Q: What surface does this antibody Fv cover on its target, a cold shock domain-containing protein from a Chloroflexota bacterium?
Target: MAQGTISKLTDRGFGFIKQEDGTELFFHRSQVDGDAFDSLTQGQSVTYEKGMGQRSGKEEAQKVSPS
Starting heavy and light chains: VH: QVQLVQSGAEVKKPGSSVKVSCKASGGSYGDSFDSWVRQAPGQGLEWMGWIYGNYSFDNYAQKFQGRVIITADESSNTAYMELNSLKSEDTAVYYCAKDLEKEKGKEEEEQENNKFIWGQGTMVTVSS VL: DIVLTQTPLSLPVSLGDQASISCRSSQSALDDDGWGYLHWYLQKPGQSPKLLIYKNSNRASGVPDRFSGSGSGTDFTLKISRVEAEDLGVYFCSQDDLFVFLTFGAGTKLELK

The predicted pose of the binder on its target:
Amino acid sequence: MAQGTISKLTDRGFGFIKQEDGTELFFHRSQVDGDAFDSLTQGQSVTYEKGMGQRSGKEEAQKVSPS
Amino acid sequence: QVQLVQSGAEVKKPGSSVKVSCKASGGSYGDSFDSWVRQAPGQGLEWMGWIYGNYSFDNYAQKFQGRVIITADESSNTAYMELNSLKSEDTAVYYCAKDLEKEKGKEEEEQENNKFIWGQGTMVTVSS
Amino acid sequence: DIVLTQTPLSLPVSLGDQASISCRSSQSALDDDGWGYLHWYLQKPGQSPKLLIYKNSNRASGVPDRFSGSGSGTDFTLKISRVEAEDLGVYFCSQDDLFVFLTFGAGTKLELK
């Protein structure tokens, strides 16, 4: 379980988390626990796990949840 | 209102590199995907890759991996595509295209006219 | 990888004709979940492509209502109810799959008989 800060949310239903090392990690709304993407805000602290995106084949944030 | 203006035509020798610029102007554009697409003479459109540059998130078509580098400079609203080890087959018009992803919570009534904006194209000729 | 197959590749018409262009995708466009979107472009000679239809059926700003897009799943159609001279050119369908790739059909040349 990692911690980060939401740096971007988009109308298409994806965003980015600024990780503790300063890098950005993509996430899709389907990876937000409780189907709660719409309640997230930019600047919000979240917990997440790193995983390989099945569609992208790239590392993404998964199990994204407010912290 | 937002326009993409690309750098001018280039004539290159095989084995060299080219770097094409694409500057957005005419207003605040926000974060976007910067996509590059080429069209060889008389041919269709071929996607090369895209970057969501402010977030260092990119993907490249497999044909171009290892030869193409797409970058973006937020401070100047300029995206770049560099293609290395040029061959005569790389002779084409190179287009940049931007897909603006609106921030969550922006008015849905804002027209999506800026969603797929193309630059004017840059002819790159690789002559032997 | 997604392959878009356009038919026909050449479509000769007279002005005033109805025209219909097909685009078949090798994988479903999942535009209702935000992942995949199907779009249509017109490219006139010497110009960059211009967006006509986005997300299957939405006309871009300034596009006349004689253009319509329809379809779902893997089969999509662009129709022009009455072809005008300004409509001549090459039509491309396109499918994006968020961050994975962007793909184009081979194009359909709409031209006078």

A: It covers a strand face bearing F14, F16 and F26, bordered by K8, K58 and the loop residues R12 and R55. Numbering is sequential along each chain, and residues without a heavy-chain or light-chain label are the target's. All structures and effects on binding here are computed, not measured.

Q: The first round makes two swaps, heavy-chain F57Y and light-chain F99Y. What happens?

A: A predicted gain, and this becomes the baseline. Each ring acquires a hydroxyl, and the binder repositions. Heavy-chain Y57 keeps F16 and F26 but leaves K58, while light-chain Y99 moves from F26 to R12 and F14. Heavy-chain D99 gains a salt bridge to R12, and heavy-chain E101 one to K8. These may help, but neither swap can be credited alone.

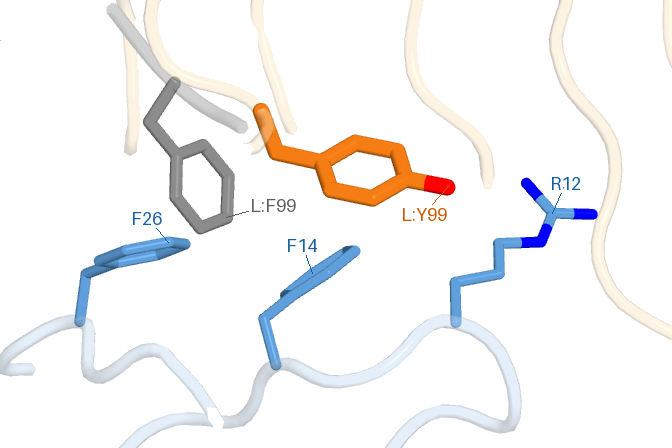
Light-chain F99Y near target R12, F14 and F26, with the old binder overlaid on the new pose, the old side chain gray, the new orange and the target blue. Each close-up shows one of several predicted models, with close polar atoms joined by dashes; a bond that most other predictions lack is treated as absent in the text.

Q: What about heavy-chain N59D and K115W?

A: The modelled interaction gets weaker. Heavy-chain N59 hydrogen-bonds to K58, whereas aspartate only grazes it and S56, despite the favorable charge. The tryptophan settles against R12, but light-chain Y99 leaves R12 and F14 for R55, perhaps crowded out.

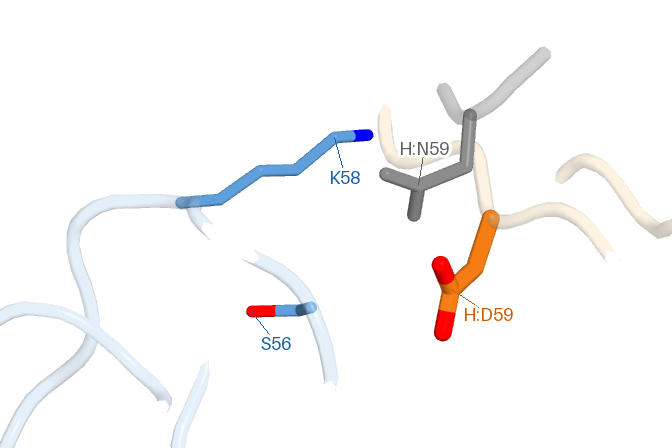
Heavy-chain N59D with target S56 and K58.

Q: And heavy-chain Y52W with Y55Q, both in CDR-H2?

A: That is a predicted loss. The tryptophan keeps F16, reaches K8 and hydrogen-bonds to E24, but gives up F14. Glutamine holds none of the tyrosine's contacts with K8, F16 and E24, suggesting that a flexible amide replaces a flat ring poorly here.

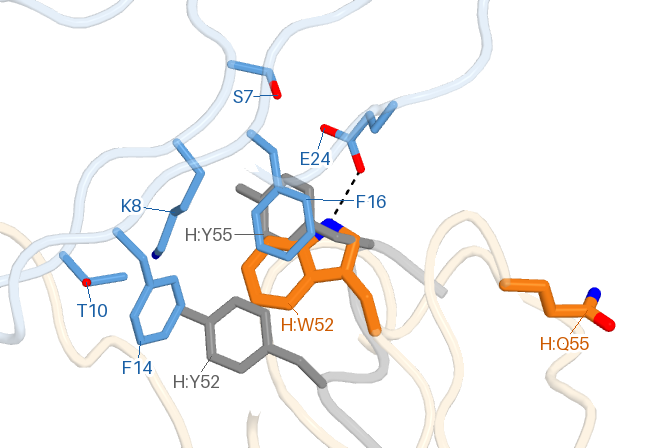
Heavy-chain Y52W and Y55Q with target K8, F14, F16 and E24.

Q: How do heavy-chain D99N and E108D fare with light-chain L98I?

A: Modelled binding weakens. The neutral asparagine loses the salt bridge and backbone hydrogen bond to R12, a plausible cost. Isoleucine retains H28 but not R55, and heavy-chain 108 makes no lasting contact in either form.

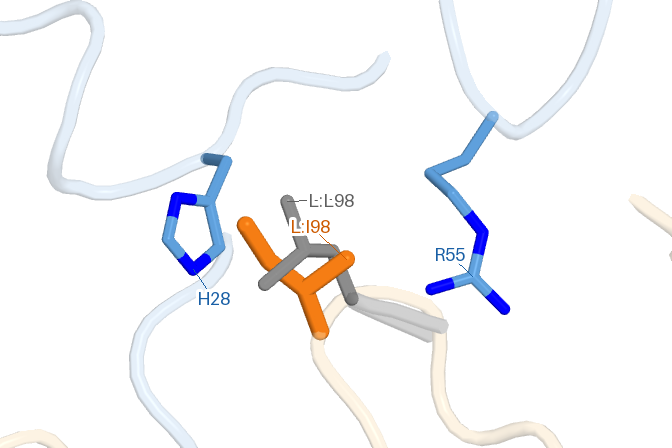
Light-chain L98I with target H28 and R55.

Q: Suppose the swaps are heavy-chain D58T and D99E, plus light-chain L98V?

A: The prediction is essentially unchanged, so the baseline stays. Threonine loses the salt bridge to K58 but keeps a backbone hydrogen bond to it. Glutamate preserves the salt bridge to R12, and valine, like isoleucine, holds only H28. Comparison with the previous round hints that charge matters at heavy-chain 99, though the accompanying swaps differ.

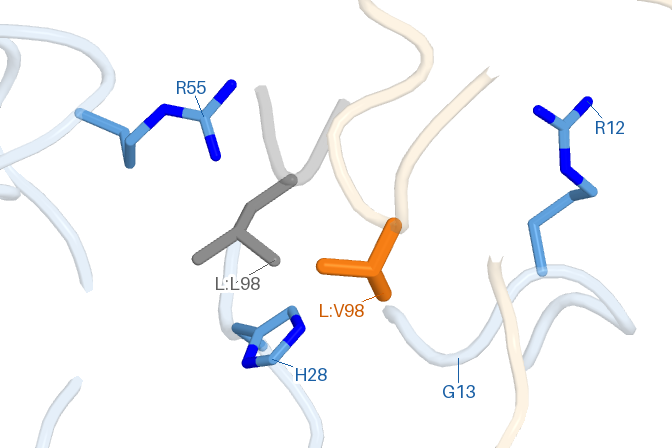
Light-chain L98V with target R12, G13, H28 and R55.

Q: What comes of heavy-chain Y52M with light-chain Y99Q and V100Y?

A: A loss is predicted. Methionine keeps F16 but drops F14, and glutamine trades R12 for F26. Light-chain Y100 extends from S56 to F26 and R55 and hydrogen-bonds to E60, yet this apparently cannot offset removing the other rings.

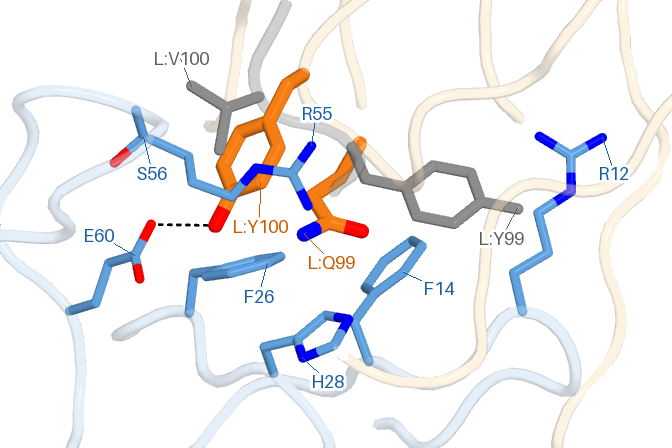
Light-chain V100Y and Y99Q with target R12, F14, F26, R55, S56 and E60.

Q: What if heavy-chain D58T and light-chain L98V return with light-chain F101G?

A: The modelled interaction gets stronger, and all three swaps enter the baseline. Threonine again keeps the backbone hydrogen bond to K58. Glycine gives up the phenylalanine's contact with S56, and valine moves from the H28 and R55 side onto F14 and F26. Light-chain Y99 now lies against F26, H28, R55 and S56, while light-chain D33 meets R12 and G13.

Removing the bulky ring may let CDR-L3 reseat. However, the fifth round also carried heavy-chain D99E, so the glycine's effect is not isolated.

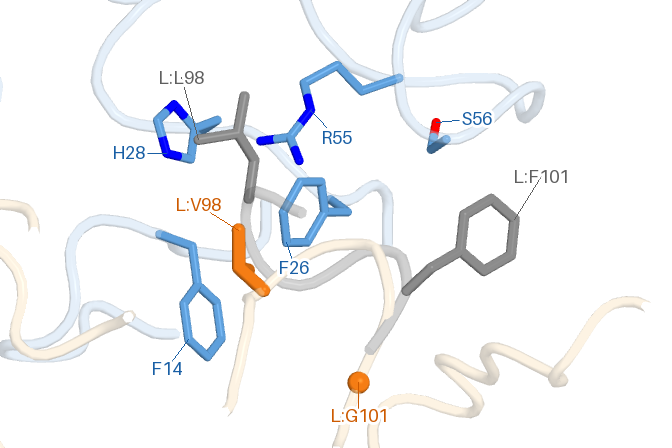
Light-chain L98V and F101G with target F14, F26, H28, R55 and S56.

Q: From there, what do heavy-chain D31N, Y57N and T58E do?

A: They bring a large predicted loss. Heavy-chain N31 loses the salt bridge to K8, and heavy-chain N57 keeps F16 but no longer reaches F26. Glutamate merely preserves the backbone hydrogen bond to K58. Both the missing charge and the missing ring are plausible causes.

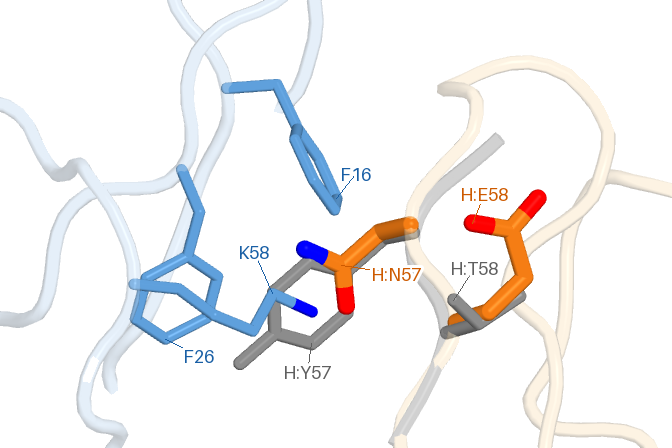
Heavy-chain Y57N and T58E with target F16, F26 and K58.

Q: Next, heavy-chain Y52A and K104Y with light-chain Y99H?

A: The interaction is modelled as weaker. Alanine retains F16 but loses K8 and F14. Heavy-chain Y104 finds nothing to replace the lysine's hydrogen bond to the L40 backbone. Histidine keeps only R55, so less of the aromatic face is covered.

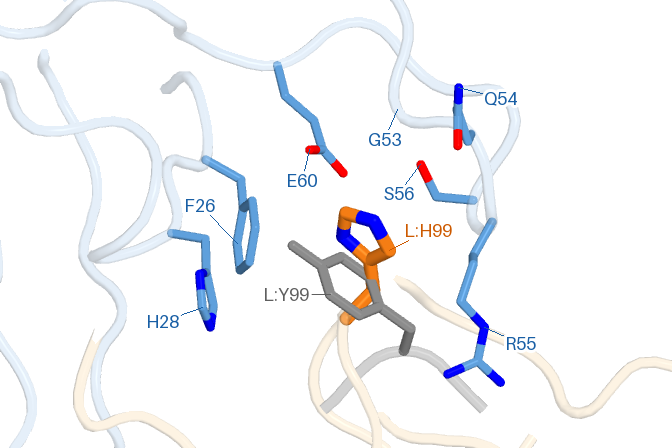
Light-chain Y99H with target F26, H28, R55, S56 and E60.

Q: How about heavy-chain G30S and N54S with light-chain W35N?

A: Predicted binding falls sharply. Light-chain W35 rests against R12 and F14 and hydrogen-bonds to the R12 backbone, whereas the smaller asparagine just brushes H28. Heavy-chain S30 gains a hydrogen bond to K8, but neighboring heavy-chain D31 loses its salt bridge there. Heavy-chain 54 stays uninvolved. Either lost anchor could be responsible.

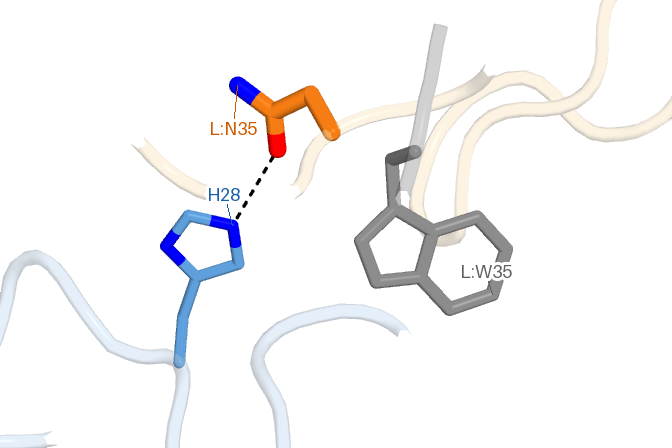
Light-chain W35N near target H28, with the old binder overlaid on the new pose.

Q: And heavy-chain Y55T with light-chain G34A and Y99H?

A: The modelled interaction gets much weaker. Threonine keeps E24 but loses K8 and F16. Alanine loses the glycine's backbone hydrogen bond to R12, perhaps because its methyl constrains the loop. This time histidine retains the tyrosine's partners, which casts more suspicion on the other two swaps.

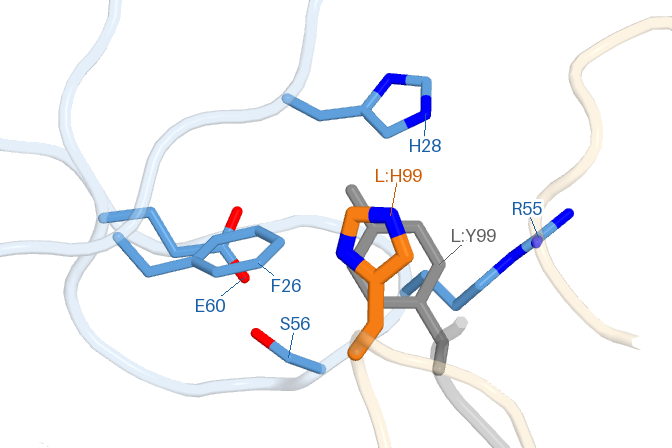
Light-chain Y99H with target F26, H28, R55, S56 and E60.

Q: What follows from heavy-chain D31Y and K102L?

A: A predicted loss. Tyrosine still lies against K8 but cannot form a salt bridge. Leucine exchanges the lysine's contact with D11 for a hydrogen bond between backbones. Each swap removes a charge complementary to its partner, which may explain the result.

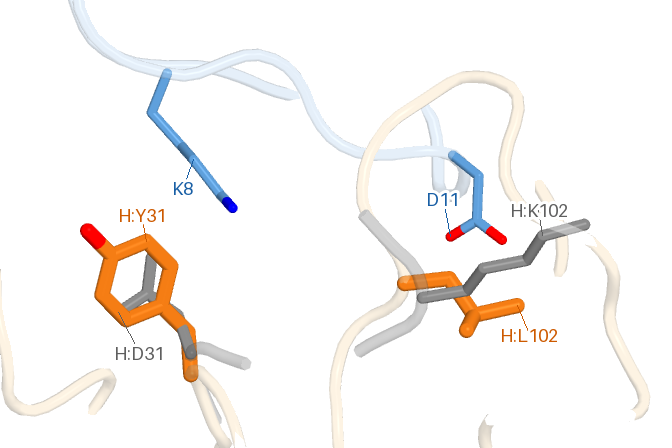
Heavy-chain D31Y and K102L with target K8 and D11.

Q: What about glutamates, as heavy-chain Y55E and light-chain Y99E?

A: The predicted loss is large. Heavy-chain E55 forms a salt bridge with K8, and light-chain E99 one with R55. But the former leaves F16 and sits against acidic E24, while the latter leaves H28 and approaches acidic E60. Charge pairing seems a poor substitute for rings where the target also presents acids.

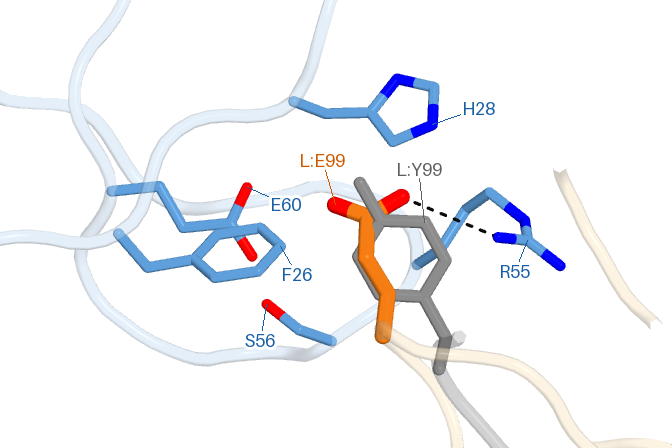
Light-chain Y99E with target F26, H28, R55, S56 and E60.

Q: And heavy-chain Y57N together with E101L?

A: Modelled binding is far weaker. Asparagine again loses F26, and leucine touches R12 without the glutamate's salt bridge. Heavy-chain N59 also loses its hydrogen bond to K58. Both rounds containing heavy-chain Y57N fare badly, suggesting that the ring matters, although neither tests it alone.

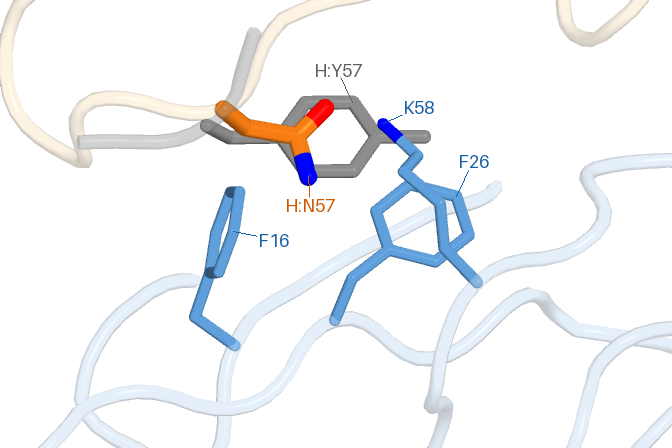
Heavy-chain Y57N with target F16, F26 and K58.

Q: How does heavy-chain D31N do with light-chain D96E?

A: It gives a large predicted loss. Asparagine loses K8 altogether. Glutamate keeps the salt bridge to R12, but light-chain D33 and G34 both let go of that arginine. The longer acid may disturb their arrangement, though the lost K8 pairing could matter as much.

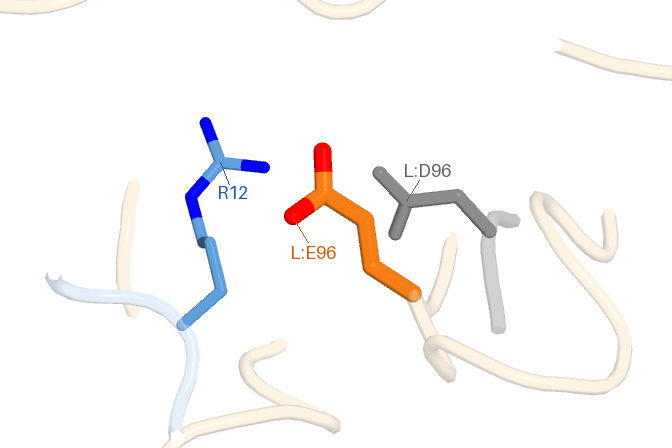
Light-chain D96E with target R12.

Q: Which design is best overall?

A: The baseline from the seventh round, a large predicted gain over the start, with a confidently modelled interface. It carries heavy-chain F57Y and D58T and light-chain L98V, F99Y and F101G.
Its sequences: VH: QVQLVQSGAEVKKPGSSVKVSCKASGGSYGDSFDSWVRQAPGQGLEWMGWIYGNYSYTNYAQKFQGRVIITADESSNTAYMELNSLKSEDTAVYYCAKDLEKEKGKEEEEQENNKFIWGQGTMVTVSS VL: DIVLTQTPLSLPVSLGDQASISCRSSQSALDDDGWGYLHWYLQKPGQSPKLLIYKNSNRASGVPDRFSGSGSGTDFTLKISRVEAEDLGVYFCSQDDVYVGLTFGAGTKLELK

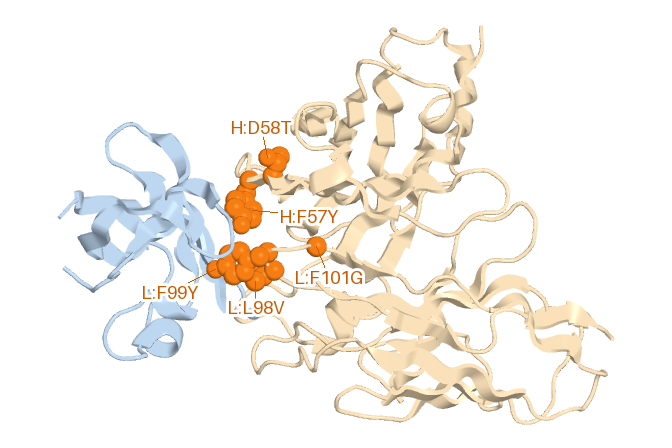
The final complex, with the target pale blue, the binder pale orange and side chains that differ from the start as orange spheres.

Q: So what does this target want from a binder?

A: The predictions favor aromatic and hydrophobic cover over F14, F16 and F26, supplied by heavy-chain F33, Y52, Y55 and Y57 and light-chain W35, V98 and Y99. Around that face they favor acids opposite the basic residues: heavy-chain D31 for K8, heavy-chain D99 and E101 and light-chain D96 for R12, and light-chain D33 and D97 for R29 and R55. Light-chain G34 and heavy-chain T58 and N59 add hydrogen bonds, and the best design leaves light-chain 101 small.

They disfavor replacing the central rings with small or charged side chains, neutralizing the partners of K8 and R12, and adding bulk around R12. Because every round combines swaps, these preferences are inferred from recurring patterns.